A nanobody against a peptidase S24/S26 domain protein from Ethanoligenens harbinense

An exposed strand bordered by helices poses a double problem: its backbone needs hydrogen-bond partners, while the nonpolar and charged side chains around it need compatible neighbors. Such a site was the subject here, on the Peptidase S24/S26A/S26B/S26C domain-containing protein of Ethanoligenens harbinense. All structures, and all verdicts on whether binding rose, fell or held, came from computation rather than measurement.

Target sequence: MDKKTVYTSLDNLSPIFLTMLSKKVDILLGITGTSMLPMLKPGRDQVELTNCRQWKFGIGDIPLYRRTNGQYVLHRIVRMDRSGYDLCGDHQIRVEKEVPRGNMLAVVKRFRRKGKWHSCGESGYQVYWHLWIFLSSFRRLVYRACRR

Starting nanobody: QVQLQESGGGLVQAGGSLTLSCAVSGLTDRLVSMGWFRQAPGKEREFVAAIIREDGSTYYTDSVKGRFTISRDNAKNTVFLQMNSLKPEDTAVYYCAANTKLLILVPHPPDNWDYWGQGTQVTVSS

Structure prediction before any mutation:
């Protein structure tokens, strides 16, 4: 509504944000949280989001999705099956389970890290997230074993 | 594939007014926002104003609020910057810019904008 608010938060931009996604306009989103460390640092890094309506999601993808409480969340798919998608921030242990496909609004296709743009298809990044998911899965397994 | 050409710059007395124009041509159907930046000698290029094509929303840097107005002519793909109550510190080369993406929670650094004009000089004498 107010002309001064375009760059404050997703909640303030919700009507135009959703309209632009439906028209397949890509979104450059600044990172403000720590949950995607070490890949993405708040205040330093950005992501390029694209409409995900026809996207074939896989493990390692980073959707932007909306929780039932209205929060917009940017986390990595760590597991998926018929029940939905399990999401976890790279810096977190706790997995958000069984998120429905319908909650997905967009997906990261590029990211800007330390001032340089990277494709999510490039080999270095592919190695990074495969290794990271493997290590995170092992960490979660150890954590659950210790806390049972 | 998008070309931007500024015009309307010049020398003006403090307190005066100028209107800058930016003619936009080429494959313009994917443009989301258009705007103006300026660069004074020895300084970094800085954001001045932007307009969103979809809903006409406008945004201004604090130093120009109330004095500058960005607008666009839907029929001719032209963007305007009406500059009123000009001050000597407004002296700069003014650049038209355009973007194919919606920017959220991102500062307006020049490298987030896809297309640029060549610039037009605005000089405000005291």
């Amino acid at each position: 509504m107010d002309k001064k608010t375009v760059y404050t938060s997703l909640d303030n931009l919700s009507p135009i944000f959703l309209t632009m996604l439906s028209k397949k306009v890509d979104i450059l989103l600044g990172i403000t949280g720590t949950s995607m460390l070490p890949m993405l640092k708040p205040g330093r890094d950005q992501v390029e989001l694209t409409n995900c309506r026809q996207w074939k999601f896989g493990i390692g993808d980073i959707p932007l999705y909306r929780r039932t409480n209205g929060q917009y969340v940017l986390h990595r798919i760590v597991r998926m099956d018929r029940s939905g998608y399990d999401l976890c921030g790279d810096h977190q242990i706790r997995v958000e389970k069984e998120v429905p496909r319908g909650n997905m609004l967009a997906v990261v296709k590029r990211f800007r890290r330390k001032g340089k743009w990277h494709s999510c298809g490039e080999s270095g990044y592919q190695v990074y997230w495969h290794l990271w998911i493997f290590l995170s899965s092992f960490r979660r397994l150890v954590y659950r074993a210790c806390r049972r | 594939q998008v070309q931007l050409q500024e015009s309307g710059g010049g020398l003006v007395q403090a307190g005066g007014s100028l209107t800058l124009s930016c003619a936009v041509s080429g494959l313009t159907d994917r443009l989301v926002s258009m705007g103006w930046f300026r660069q004074a000698p020895g300084k970094e290029r800085e954001f001045v104003a932007a307009i969103i094509r979809e809903d006409g929303s406008t945004y201004y840097t604090d130093s120009v609020k109330g004095r500058f107005t960005i607008s666009r002519d839907n029929a001719k793909n032209t963007v305007f910057l009406q500059m009123n109550s000009l001050k000597p510190e407004d002296t700069a080369v003014y650049y038209c810019a355009a973007n194919t993406k919606l920017l959220i929670l991102v500062p307006h650094p020049p490298d987030n904008w896809d297309y640029w004009g060549q610039g037009t000089q605005v000089t405000v004498s005291s």

Numbering is sequential along each chain, not by an antibody scheme. In the starting design, the baseline, CDR3 lay along the target strand, with binder L102 and I104 forming backbone hydrogen bonds to target D26, L28 and G30. CDR2 met the helix bearing target I16 and M20.

The mutant T28I/L105G ranked better and became the baseline. In CDR3, L105 had rested against target T8, S9 and L29; glycine gave up these contacts, while binder N112 gained a hydrogen bond to target Q46. Position 28, in CDR1, made no lasting contact in either form. Glycine's flexibility may have let the loop settle, although neither mutation was tested alone.

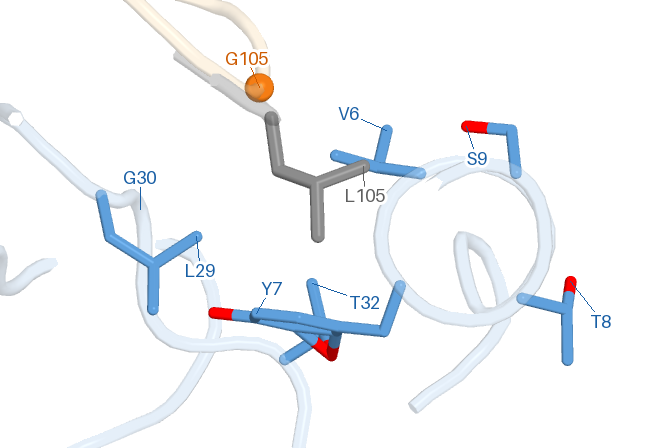
L105G near target T8, S9 and L29, with the old side chain gray, the new one orange and target residues blue. Dashes in these pictures mark polar contacts in a single prediction; the text goes by what most predictions agree on, which may be fewer bonds.

With D55N, N99P and D111E, computed binding went up, and all three were kept. In CDR3, the longer E111 preserved aspartate's salt bridge to target R112 and hydrogen bond to W117. N55 in CDR2 loosened its contact with target I16, and P99 lost a faint one with L28. Binder K101 gained a salt bridge to target E48, a possible source of the benefit, though V32 left target V25.

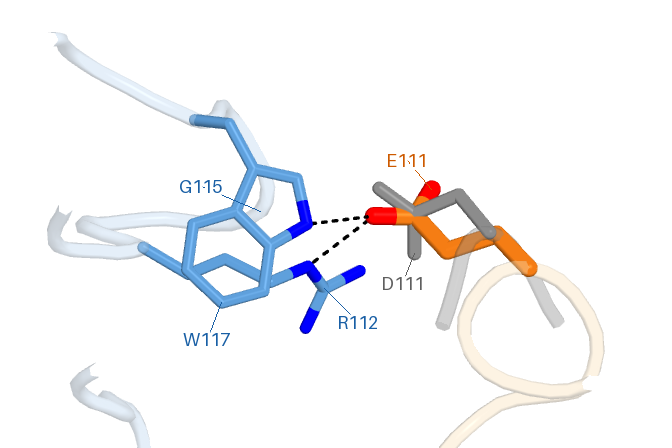
D111E beside target R112 and W117.

H108I with N112I, both in CDR3, was predicted to be strongly deleterious and was discarded. H108 had lain against target L28 and L29 and hydrogen-bonded to the L28 backbone; isoleucine lost hold of both. I112 touched target L28, R112 and W117 but could not reproduce asparagine's hydrogen bond to Q46. The K101 salt bridge also disappeared. Added nonpolar contact apparently failed to repay the polar interactions lost.

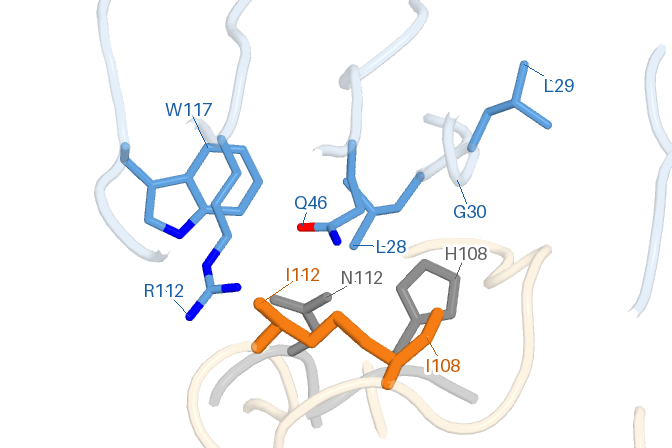
H108I and N112I near target L28, L29, Q46, R112 and W117.

The pair M34V/P109Y ranked higher and was carried forward. P109 in CDR3 had only grazed target Q46 and R112, whereas tyrosine reached a hydrogen bond with D2. Position 34 in CDR1 stayed off the target. Binder Y59 and V106 gained contacts while K101, H108 and N112 lost some, so the benefit could not be assigned to one interaction.

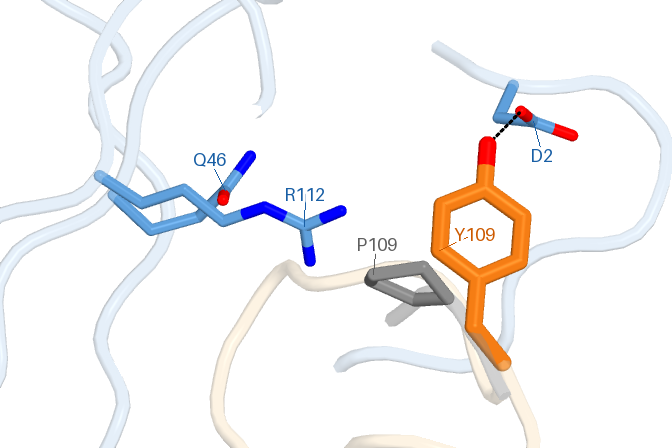
P109Y with target D2, Q46 and R112.

Combining E54W with L102I was predicted to be neutral, and the baseline stood. Tryptophan in CDR2 exchanged glutamate's contact with target M20 and salt bridge to K23 for contact with L13, while retaining I16. I102 preserved leucine's backbone hydrogen bonds and its contacts with target M20 and I27, adding V25. A second aliphatic side chain thus seemed to suit this nonpolar patch.

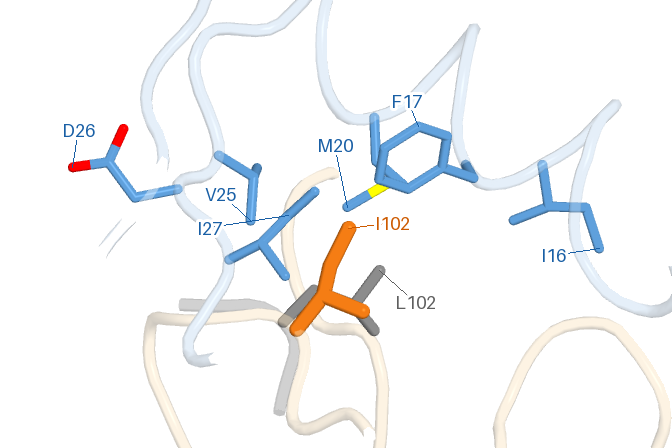
L102I among target M20, V25, D26 and I27.

E54I together with P107M was expected to enhance affinity, and both entered the baseline. I54 stayed against target M20 without the K23 salt bridge or the I16 contact, and M107 in CDR3 lost proline's contact with target T5. The gains lay elsewhere, including binder K101 against target L28 and L102 against F17, hinting at an adjustment of the loop.

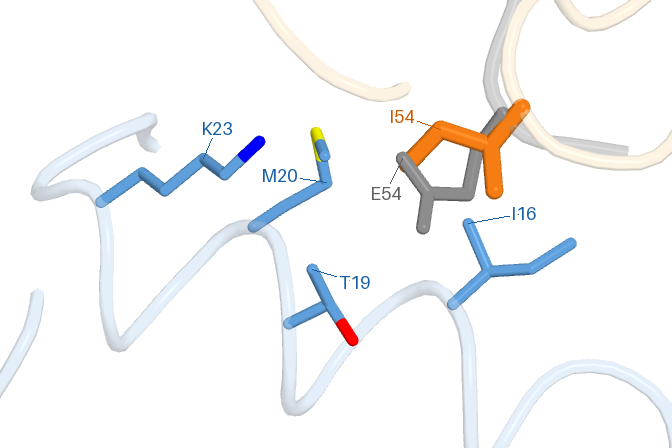
E54I near target I16, M20 and K23.

Computed binding went up for S33G/Y109T, which became the baseline. Position 33 in CDR1 lay clear of the target before and after. In the preceding model Y109 had merely brushed target G43, R44, Q46 and R112, and threonine still brushed the latter two. The contacts did not explain the gain.

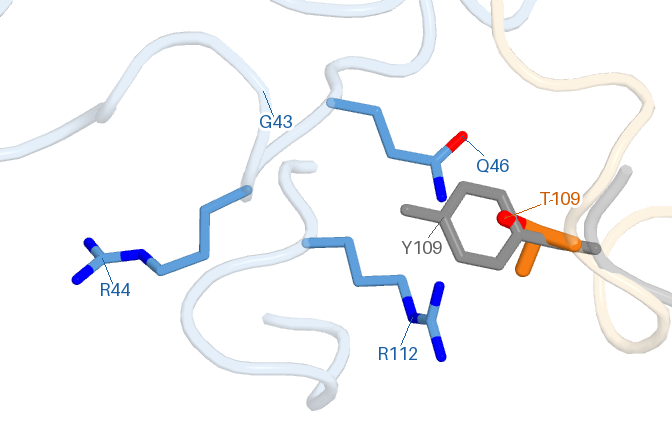
Y109T near target G43, R44, Q46 and R112.

The mutant S57K/K101R ranked about level and was not retained. Position 57 in CDR2 traded a glancing contact with target I16 for one with L13. Like lysine, R101 lay against target D26 and L28, and it formed a salt bridge with E48. It also remained near the positive target R110, which may have offset that attraction.

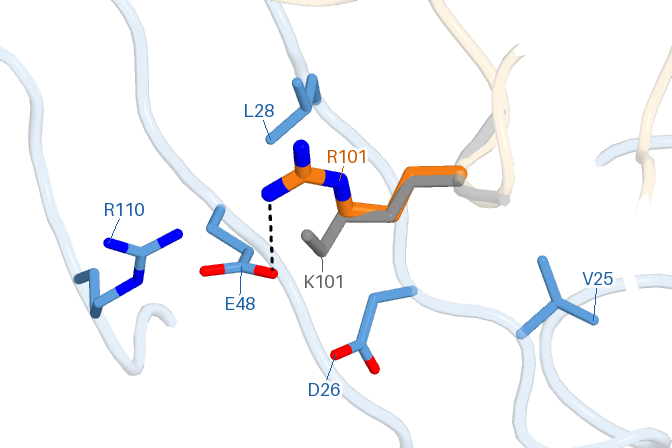
K101R among target D26, L28, E48 and R110.

S57D with I104N ranked far lower and was dropped. D57 lost only a marginal contact with target I16. I104, however, had nestled among target L10, L13, I27 and L29; asparagine kept the backbone hydrogen bonds but touched only F17 and L29. Placing a polar amide in this hydrophobic cluster was the likelier cause, though it was not isolated.

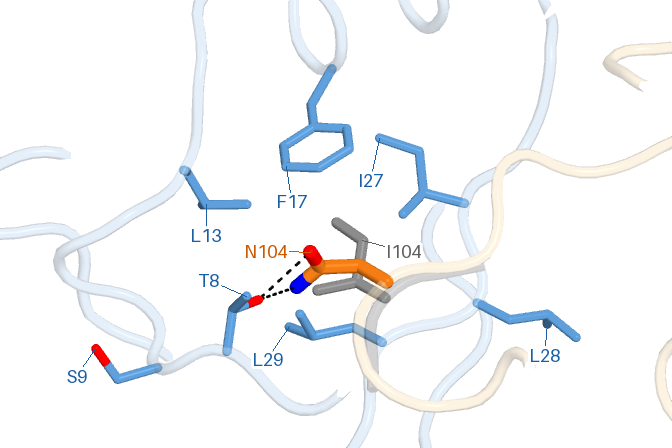
I104N near target L13, F17, I27 and L29.

The reversions G33S and I54E were together predicted to be neutral, leaving the baseline unchanged. S33 remained out of contact. E54 touched target I16 and M20, as isoleucine did in the baseline, and recovered the K23 salt bridge. This suggested that the earlier gains owed more to the partner mutations, P107M and Y109T.

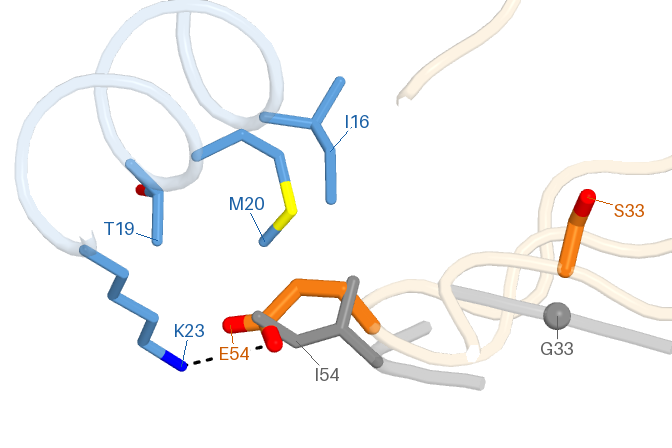
I54E, made with G33S, near target I16, M20 and K23.

The mutations K101H and L102N were expected to reduce affinity sharply and were rejected. No reliable complex could be modelled, so the new contacts were unknown. K101 had lain against target D26, L28 and E48, and L102 against I16, M20 and I27. Histidine is shorter than lysine and mostly uncharged, and asparagine would be a poor partner for that nonpolar patch.

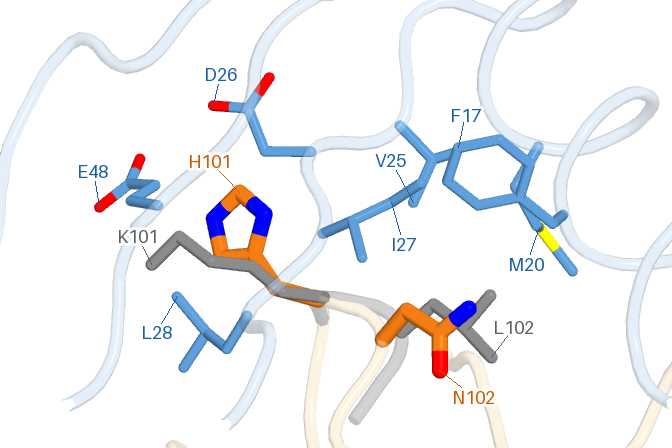
K101H and L102N laid onto the baseline pose, near target M20, D26, I27, L28 and E48.

For L102E/L103I, computed binding went down steeply, and the mutant was set aside. Its placement on the target was uncertain. Glutamate would bring a charge to the hydrophobic surface that L102 had covered, while isoleucine, branching nearer the backbone, might alter the fit of position 103 against target L28.

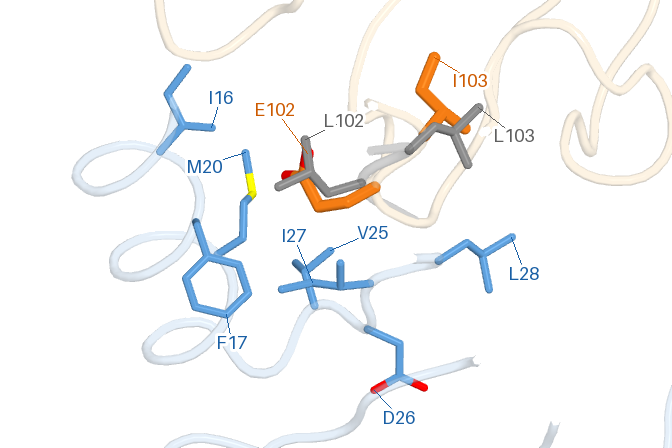
L102E and L103I laid onto the baseline pose, near target I16, M20, I27 and L28.

K101T/L103V ranked much worse and was not adopted. Here too no dependable binding mode emerged. Both replacements were shorter and beta-branched, so they may have failed to cover target L28, and threonine lacked lysine's charge for D26 and E48.

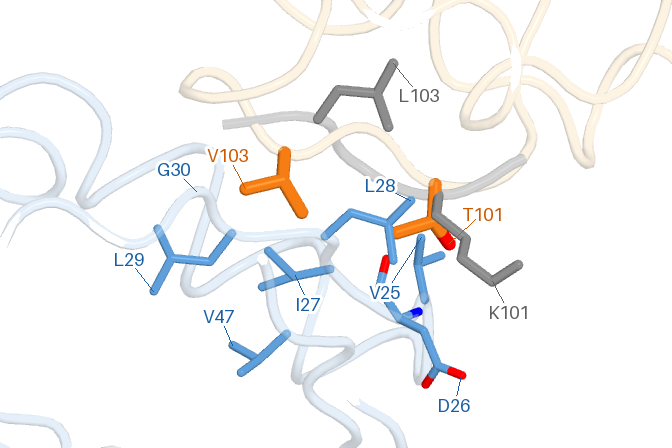
K101T and L103V laid onto the baseline pose, near target D26, I27 and L28.

The combination G33S/I52N/T109P was predicted to be deleterious, so the baseline remained. S33 made no contact, N52 in CDR2 newly skimmed target I16, and P109 lost threonine's light contacts with Q46 and R112. New contacts by binder R30, V32 and E111 did not compensate. Since G33S had been tolerated before, the other two mutations were the stronger suspects.

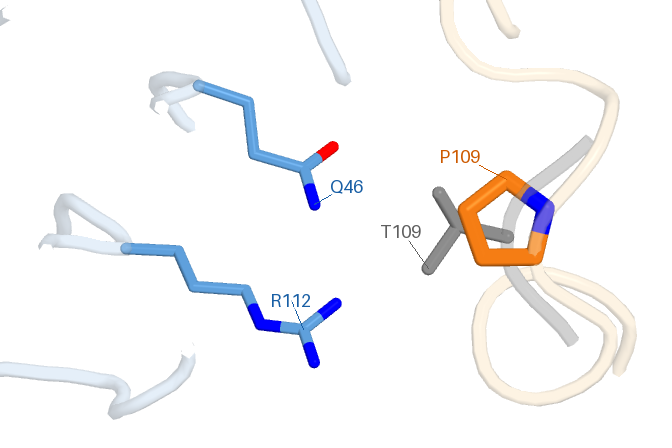
T109P near target Q46 and R112.

P99S, T100R and T109Y, all in CDR3, together ranked lower and were not kept. Position 99 stayed off the target, R100 grazed target V25 as threonine had, and Y109 made firmer contact with Q46. These contacts did not account for the loss, although removing proline may have loosened the loop.

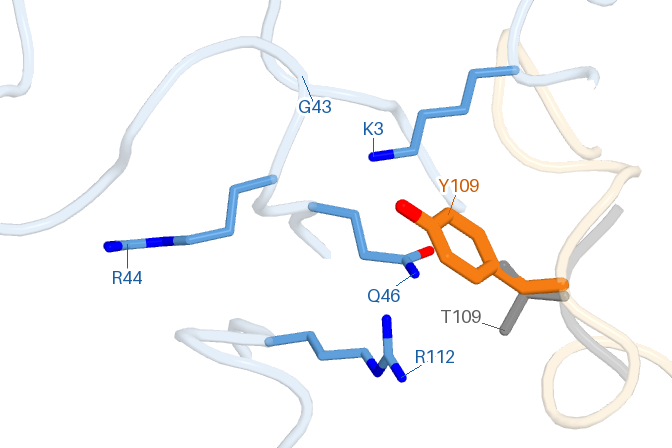
T109Y near target R44, Q46 and R112.

The best design overall was the baseline established by S33G/Y109T. It carried T28I, S33G, M34V, E54I, D55N, N99P, L105G, P107M, P109T and D111E, ranked far above the start, and had a confidently predicted interface.

Final nanobody: QVQLQESGGGLVQAGGSLTLSCAVSGLIDRLVGVGWFRQAPGKEREFVAAIIRINGSTYYTDSVKGRFTISRDNAKNTVFLQMNSLKPEDTAVYYCAAPTKLLIGVMHTPENWDYWGQGTQVTVSS

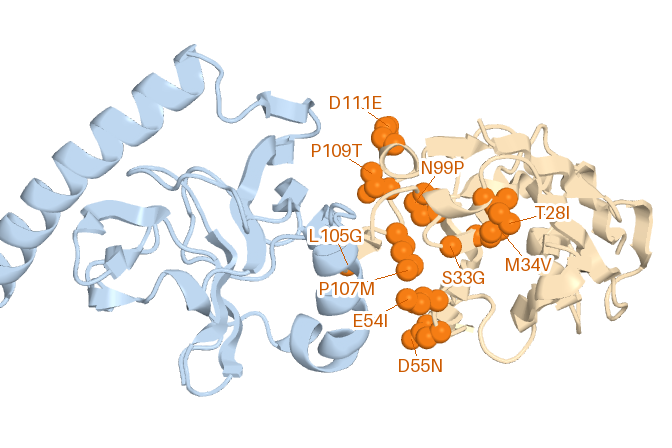
The final complex, with the target pale blue, the binder pale orange and side chains that differ from the start as orange spheres.

The predictions favored a CDR3 whose backbone at 102 and 104 paired with target D26, L28 and G30. They favored leucine or isoleucine at binder 102 against target I16, M20 and I27, isoleucine at 104 against L10, L13, I27 and L29, and leucine at 103 over L28. Around this core, the preferred designs had a long basic residue at 101 near target D26 and E48, an acid at 111 for R112, and H108 and N112, the latter able to hydrogen-bond to Q46. Position 54 tolerated acidic or hydrophobic residues, and 105 needed no side chain. Changes to avoid, each seen only in combination, were polar or charged residues at 102 or 104, shorter ones at 101, beta-branched ones at 103, and isoleucines at 108 and 112.